Client: The target is a ribonuclease H from Ermolyevavirinae: MLKIYTDGACRGNPGVGAWAFAVFDGWAKKGTKSAAMPHTTNNEAELTAIVKALEWAIRANLSQVEILTDSNYACQGYKTWMHGWVKKGWVTAGGTPVKNLELWKTLYNISQKINVTMTKVKGHSGDEGNELADTLCNCAIDEYELQTVVMK

My starting design is this 64-residue minibinder: DIEKETFNLDLDNEQSFKKLIRLFLKFKKIFKSKGTAKSWKIIEKMIKVLFRRAKVFKSFFKNQ

How does it sit?

Consultant: Its two helices lie across target strands and helices. In the first, Glu5, Thr6 and Leu9 gather around target Trp56, Asn13 hydrogen-bonds to target Thr32, and Leu23, Phe27 and Ile30 cover target Val150. The second follows the target helix from Leu132 to Val149, meeting its acidic residues with Lys45, Arg52 and Arg53. Every structure and binding outcome here is computed rather than measured.

Client: Does mutating the binder's Leu9 to Gly and Val49 to Ile tend to improve or spoil binding?

Consultant: It is predicted to spoil it. Leu9 nestles among target Phe21, Gly31, Lys33 and Trp56, while Val49 rests on target Asp142 and Glu143. The mutant has no reliable pose. Glycine may empty that niche and loosen the helix, but the two mutations cannot be separated.

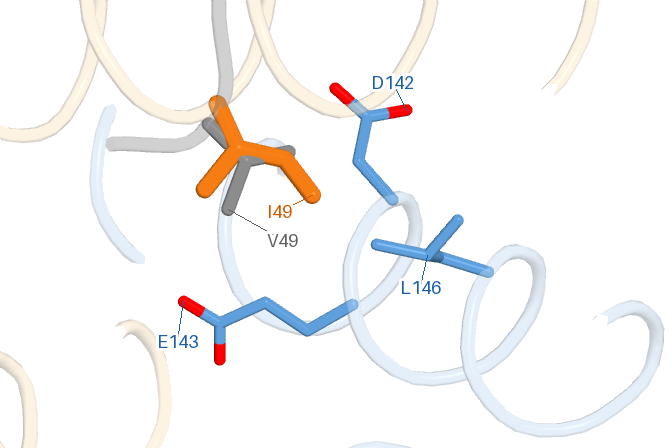
Val49 to Ile near target Asp142, Glu143 and Leu146, with the old side chain gray, the new one orange and target residues blue. Dashes in these pictures mark polar contacts in a single prediction; the text follows the consensus of the predictions, so the two can differ.

Client: Does the binder do better with Asn13 to Asp and Arg52 to Gln?

Consultant: No, worse in the prediction, and its placement is uncertain. Asn13 hydrogen-bonds to target Thr32, including its backbone, and aspartate lacks the amide's donor group. Glutamine cannot keep Arg52's salt bridge to target Asp142. Either loss could matter.

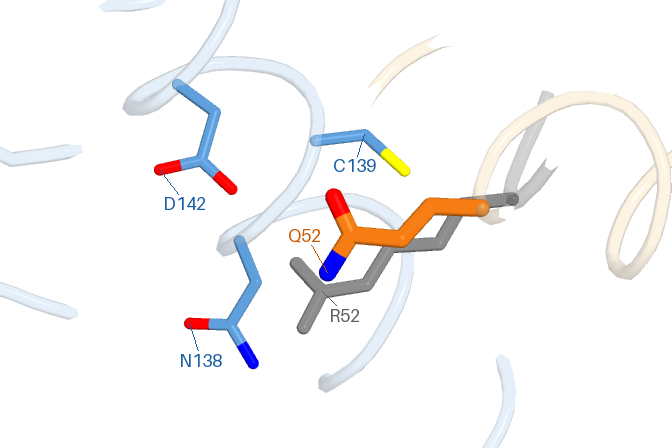
Arg52 to Gln beside target Asn138, Cys139 and Asp142.

Client: Do Asn13 to Glu and Ile42 to Ala improve binding?

Consultant: No, they make predicted binding worse, with no dependable pose. Glutamate again replaces the amide facing target Thr32 with an acid, and alanine probably falls short of target Val149, which Ile42 touches.

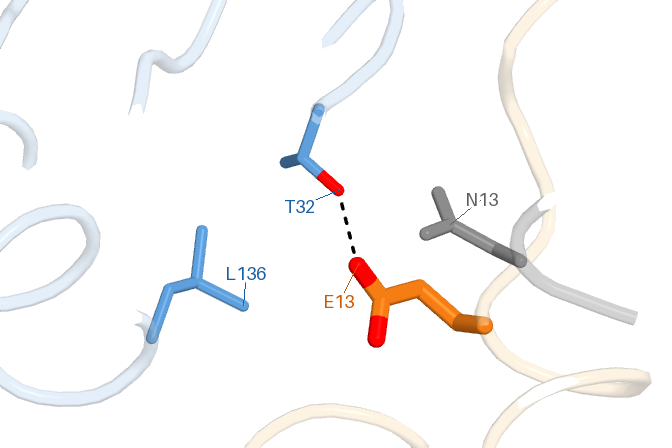
Asn13 to Glu near target Thr32 and Leu136.

Client: With Glu5 to Val, Leu9 to Phe and Asn63 to Lys, is binding less or more avid?

Consultant: Less avid, by prediction. Glu5 lies against target Trp56, Arg59 and Ala60, and Asn63 against target Ala28 and Lys29. Valine forms helices less readily, phenylalanine may crowd Leu9's niche, and lysine brings like charges together. Without a trustworthy pose, these remain guesses.

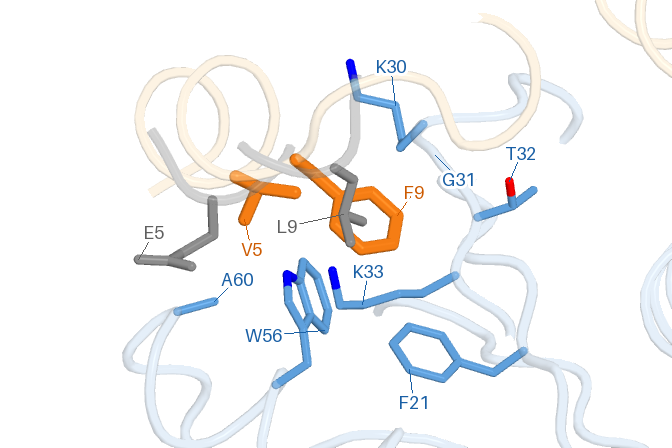
Leu9 to Phe and Glu5 to Val, with target residues including Phe21, Lys33, Trp56 and Ala60.

Client: Would Ile30 to Lys with Arg52 to Lys make a stronger or weaker candidate?

Consultant: Stronger, the models suggest, so this becomes the parent sequence, the one later mutants build on. Binder position 30 trades packing on target Val150 for hydrogen bonds to the backbone of target Val150 and Lys152. Lys52 stays on target Cys139 and avoids the arginine's close approach to positively charged target Arg11. It gives up the salt bridge to target Asp142, but binder Lys45 forms one. Either mutation could be responsible.

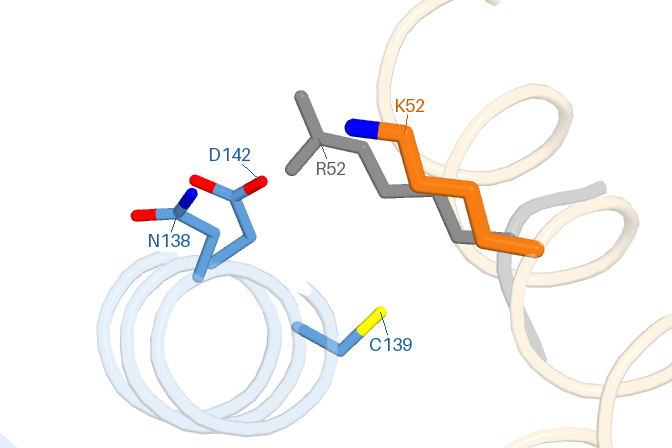
Arg52 to Lys beside target Asn138, Cys139 and Asp142.

Client: Do Phe17 to Val and Ile42 to Ser help or harm binding?

Consultant: They are predicted to harm it greatly, leaving no convincing pose. Phe17 has no lasting target contact, and Ile42 only grazes target Leu146 and Val149, so the contacts explain little. Losing two large hydrophobic side chains might destabilize the binder itself.

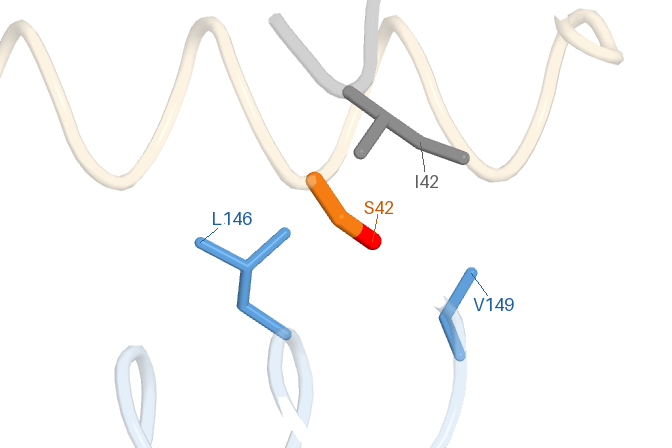
Ile42 to Ser near target Leu146 and Val149.

Client: Is binding better with Thr6 to Phe and Phe60 to Leu?

Consultant: No, it is modelled as far worse, and the binder cannot be placed reliably. Thr6 fits against target Lys30 and Trp56, where a ring may be too bulky. Phe60 covers target Lys29, Gly31 and Thr32, and leucine offers less surface.

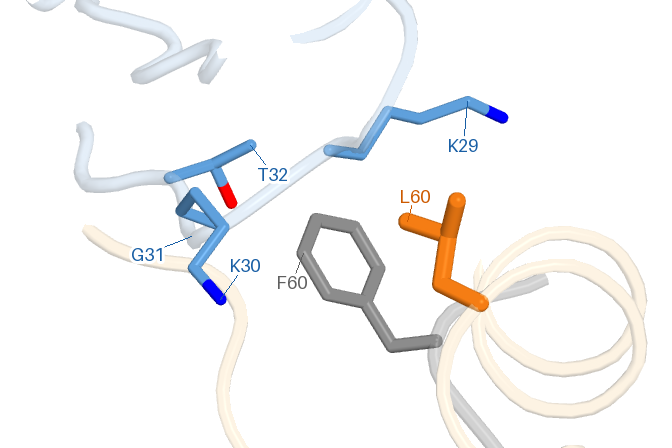
Phe60 to Leu, laid onto the parent's pose, beside target Lys29, Lys30, Gly31 and Thr32.

Client: Do Glu5 to Asp and Lys45 to Leu improve binding?

Consultant: No, predicted binding worsens. In this parent, Glu5 packs around target Trp56 and pairs with target Arg59, which the shorter aspartate merely brushes. Leu45 loses the salt bridges to target Asp142 and Glu145 and hardly reaches target Leu146. Binder Asp12 also loses its bridge to target Lys33. Both sites seem to suit long, charged side chains.

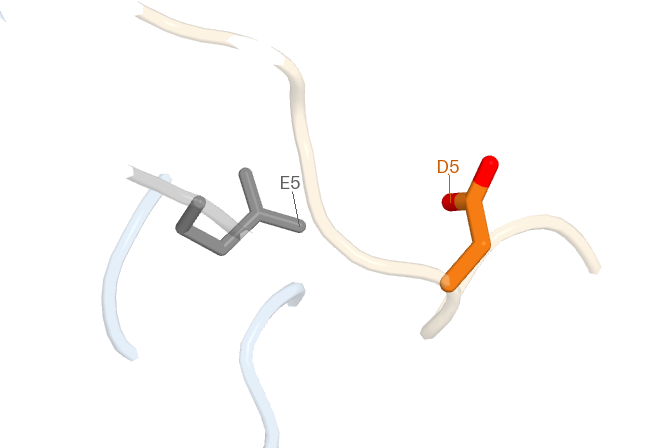
Glu5 to Asp, with the old binder laid onto the new pose and no target residue close enough to draw.

Client: Do the binder mutations Lys30 to Ala, Val49 to Lys and Ser59 to Glu make binding less or more avid?

Consultant: Much less avid in the prediction, with no settled pose. Alanine cannot make the side-chain hydrogen bonds to the target's tail, and Ser59 only skims target Lys29. Lysine at 49 might seem to suit target Asp142 and Glu143, but could be too long for valine's space. No single mutation can be blamed.

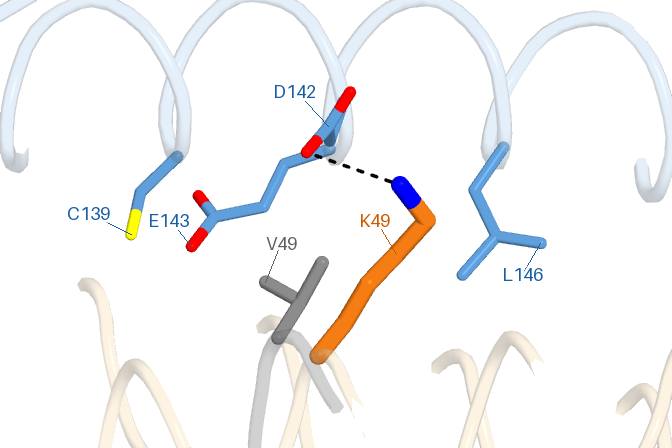
Val49 to Lys among target Cys139, Asp142, Glu143 and Leu146.

Client: Is the mutant with Asp1 to Asn and Ile42 to Val stronger or weaker?

Consultant: Neither; it is predicted to be about equivalent, so the parent stays. Position 1 still brushes target Arg59, Ala60 and Asn61, and position 42 target Leu146 and Val149. Similar side chains appear tolerated at these light contacts.

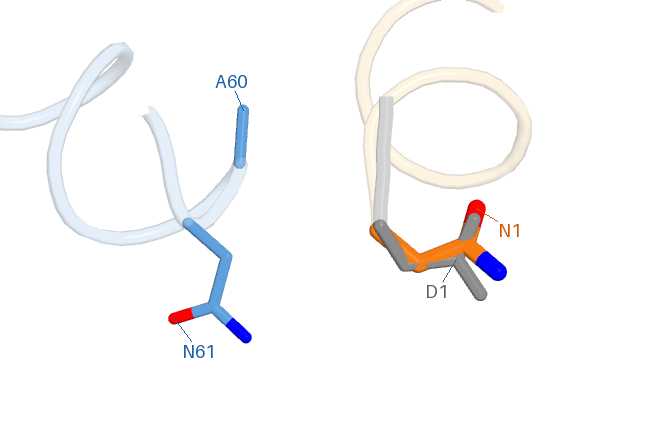
Asp1 to Asn beside target Ala60 and Asn61.

Client: Do Asp1 to Glu and Val49 to Ala tend to improve or spoil binding?

Consultant: They are expected to spoil it badly. Glu1 gains a hydrogen bond to target Asn61, but Ala49 loses its hold on target Asp142 and Glu143. The binder shifts, parting Thr6 from target Trp56 and Asp12 from target Lys33. I suspect valine's bulk helps seat the second helix, though Glu1 could also drive the shift.

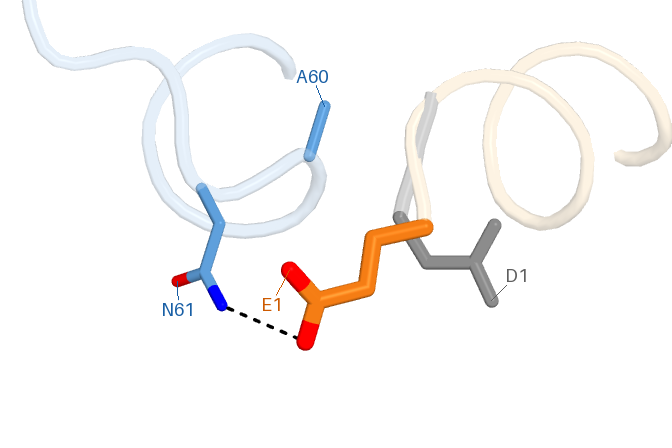
Asp1 to Glu beside target Ala60 and Asn61.

Client: Does it bind better with Ile2 to Leu and Met46 to Ile?

Consultant: No, about the same by prediction, and the parent stays. Binder position 2 moves from target Leu62 to target Trp56, while Ile46 keeps methionine's contact with target Leu146. These hydrophobic swaps seem tolerated, even though Thr6 leaves target Trp56 and Asn13 loses its bond to the target backbone.

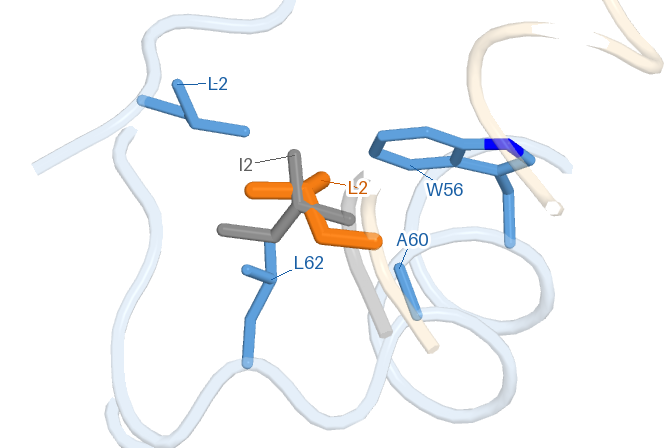
Ile2 to Leu among target Leu2, Trp56, Ala60 and Leu62.

Client: Do Phe27 to Leu, Lys34 to Gln and Ser59 to Asp improve binding?

Consultant: Yes, in the prediction, and this is the new parent sequence. Phe27 rests on target Val150, whereas Leu27 reaches target Leu146 too, and binder Phe31 now meets target Val149. Binder Lys30 loses its bond to target Val150. Position 34 stays clear of the target, and Asp59, like serine, only grazes target Lys29. Closer hydrophobic packing is a plausible reason, though no mutation is isolated.

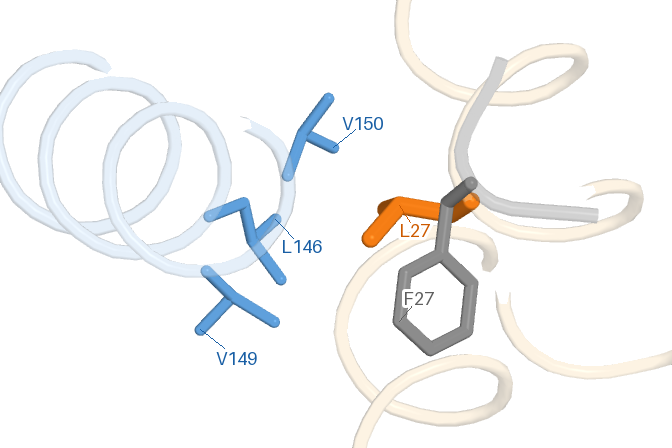
Phe27 to Leu against target Leu146, Val149 and Val150.

Client: With Asp1 to Asn, Phe60 to Leu and Asn63 to Met, is binding less or more avid?

Consultant: About equally avid, as modelled, so the parent stays. Asn1 loses a backbone hydrogen bond to target Ala60, and Met63 loses faint contacts with target Trp27 and Lys29. Phe60 spans target Lys29 to Thr32 plus Leu132, while leucine keeps only Lys29. That this costs so little points to Thr6 to Phe in the earlier pairing, although the parent differs.

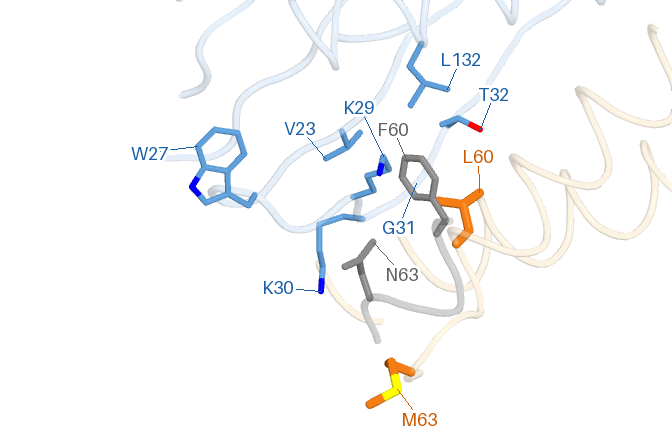
Phe60 to Leu and Asn63 to Met, with target residues including Trp27, Lys29, Thr32 and Leu132.

Client: Would Ser16 to His with Lys38 to Glu be stronger or weaker?

Consultant: Stronger, by prediction, and it becomes the parent sequence. Ser16 makes no steady contact, but the longer histidine hydrogen-bonds to target Glu143. Binder Arg53 also gains a hydrogen bond to target Ser34. Position 38 stays off the target, so histidine is the likelier contributor, though an indirect effect of Glu38 remains possible.

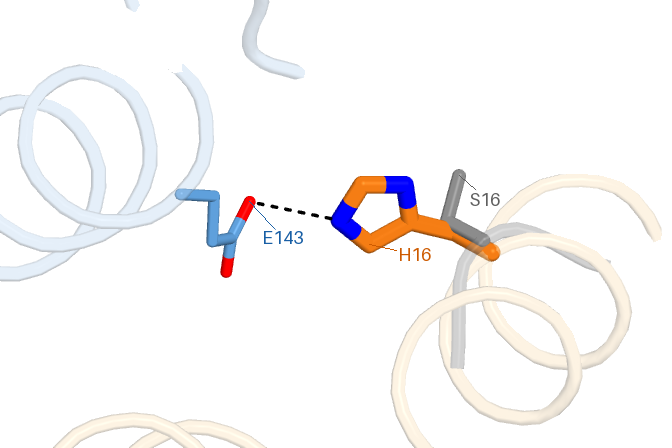
Ser16 to His beside target Glu143.

Client: Do Asp1 to Thr and Asn13 to Ser help or harm binding?

Consultant: They harm predicted binding severely. Thr1 loses the backbone bond to target Ala60, Ser13 scarcely reaches target Thr32, and binder Leu27 slips off target Leu146. Since Asn1 loses that same backbone bond in a neutral mutant, I suspect the loss of Asn13's hydrogen bonding matters more.

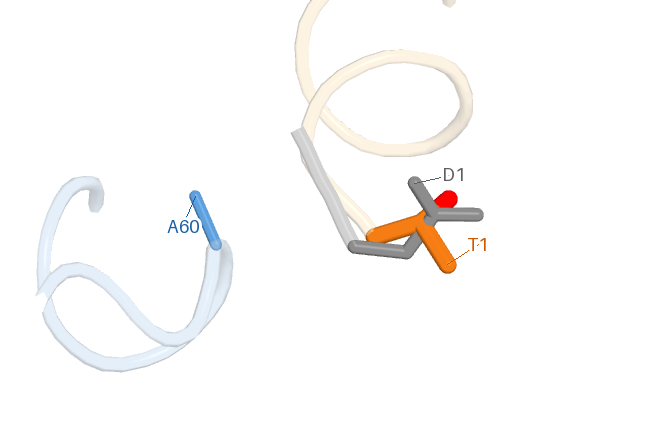
Asp1 to Thr beside target Ala60.

Client: Is binding better with Leu23 to Gln, Met46 to Ile and Asp59 to Asn?

Consultant: No, it is predicted to be far worse. Leu23 covers target Leu146, Gln147 and Val150, but glutamine keeps only Gln147, and binder Leu27 and Phe31 lose their neighboring contacts. Asn59 drops the salt bridge that Asp59 makes to target Lys29 in this parent. Ile46 still meets target Leu146 and appears in an earlier neutral mutant, so the other two are likelier causes, especially a polar residue on a hydrophobic patch.

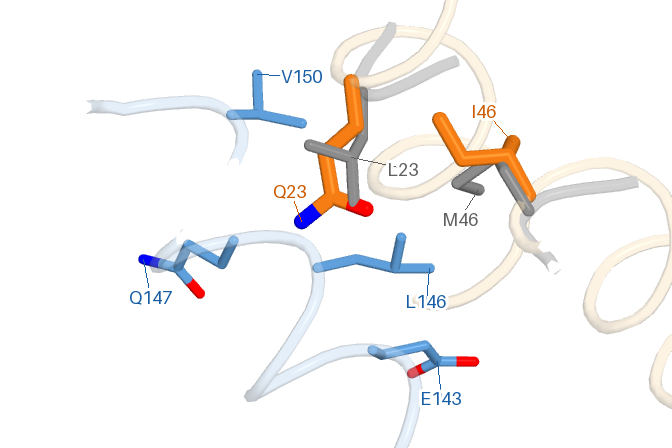
Leu23 to Gln and Met46 to Ile near target Glu143, Leu146, Gln147 and Val150.

Client: Which design comes out best?

Consultant: The one carrying Ser16 to His, Phe27 to Leu, Ile30 to Lys, Lys34 to Gln, Lys38 to Glu, Arg52 to Lys and Ser59 to Asp. It has a confidently modelled interface and is predicted to bind far better than the start: DIEKETFNLDLDNEQHFKKLIRLFLKLKKKFKSQGTAESWKIIEKMIKVLFKRAKVFKDFFKNQ

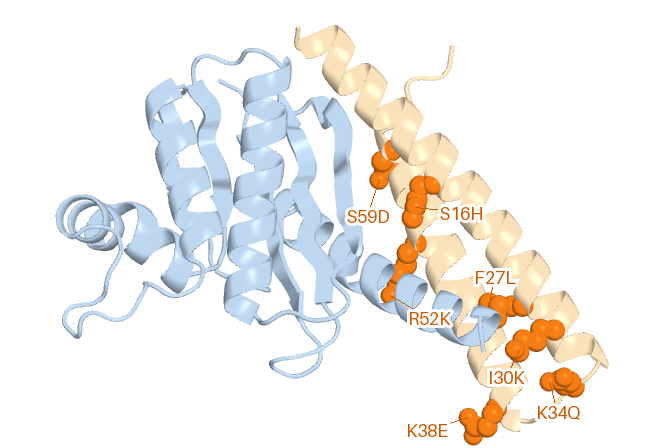
The final complex, with the target pale blue, the binder pale orange and side chains that differ from the start as orange spheres.

Client: What does this target want from a binder?

Consultant: The predictions favor hydrophobic cover at both ends of the site: Leu9 and a compact Thr6 by target Trp56, and Leu23, Leu27, Phe31 and a hydrophobic residue at 46 over target Leu146, Val149 and Val150. Between them, they favor Asn13's amide at target Thr32 and a medium-sized Val49 against target Asp142 and Glu143.

They also favor polar partners with enough reach: Glu5 by target Arg59, Lys45 at target Asp142 and Glu145, His16 and Arg53 at target Glu143, and Asp59 at target Lys29. Binder positions 1, 2, 42, 46 and 60 tolerate some similar side chains.

Because the mutations come in groups, the warnings are inferences: avoid replacing Asn13, resizing Leu9 or Val49, adding bulk at 6, making 23 polar, removing the charge at 45, or cutting 42 down to alanine or serine.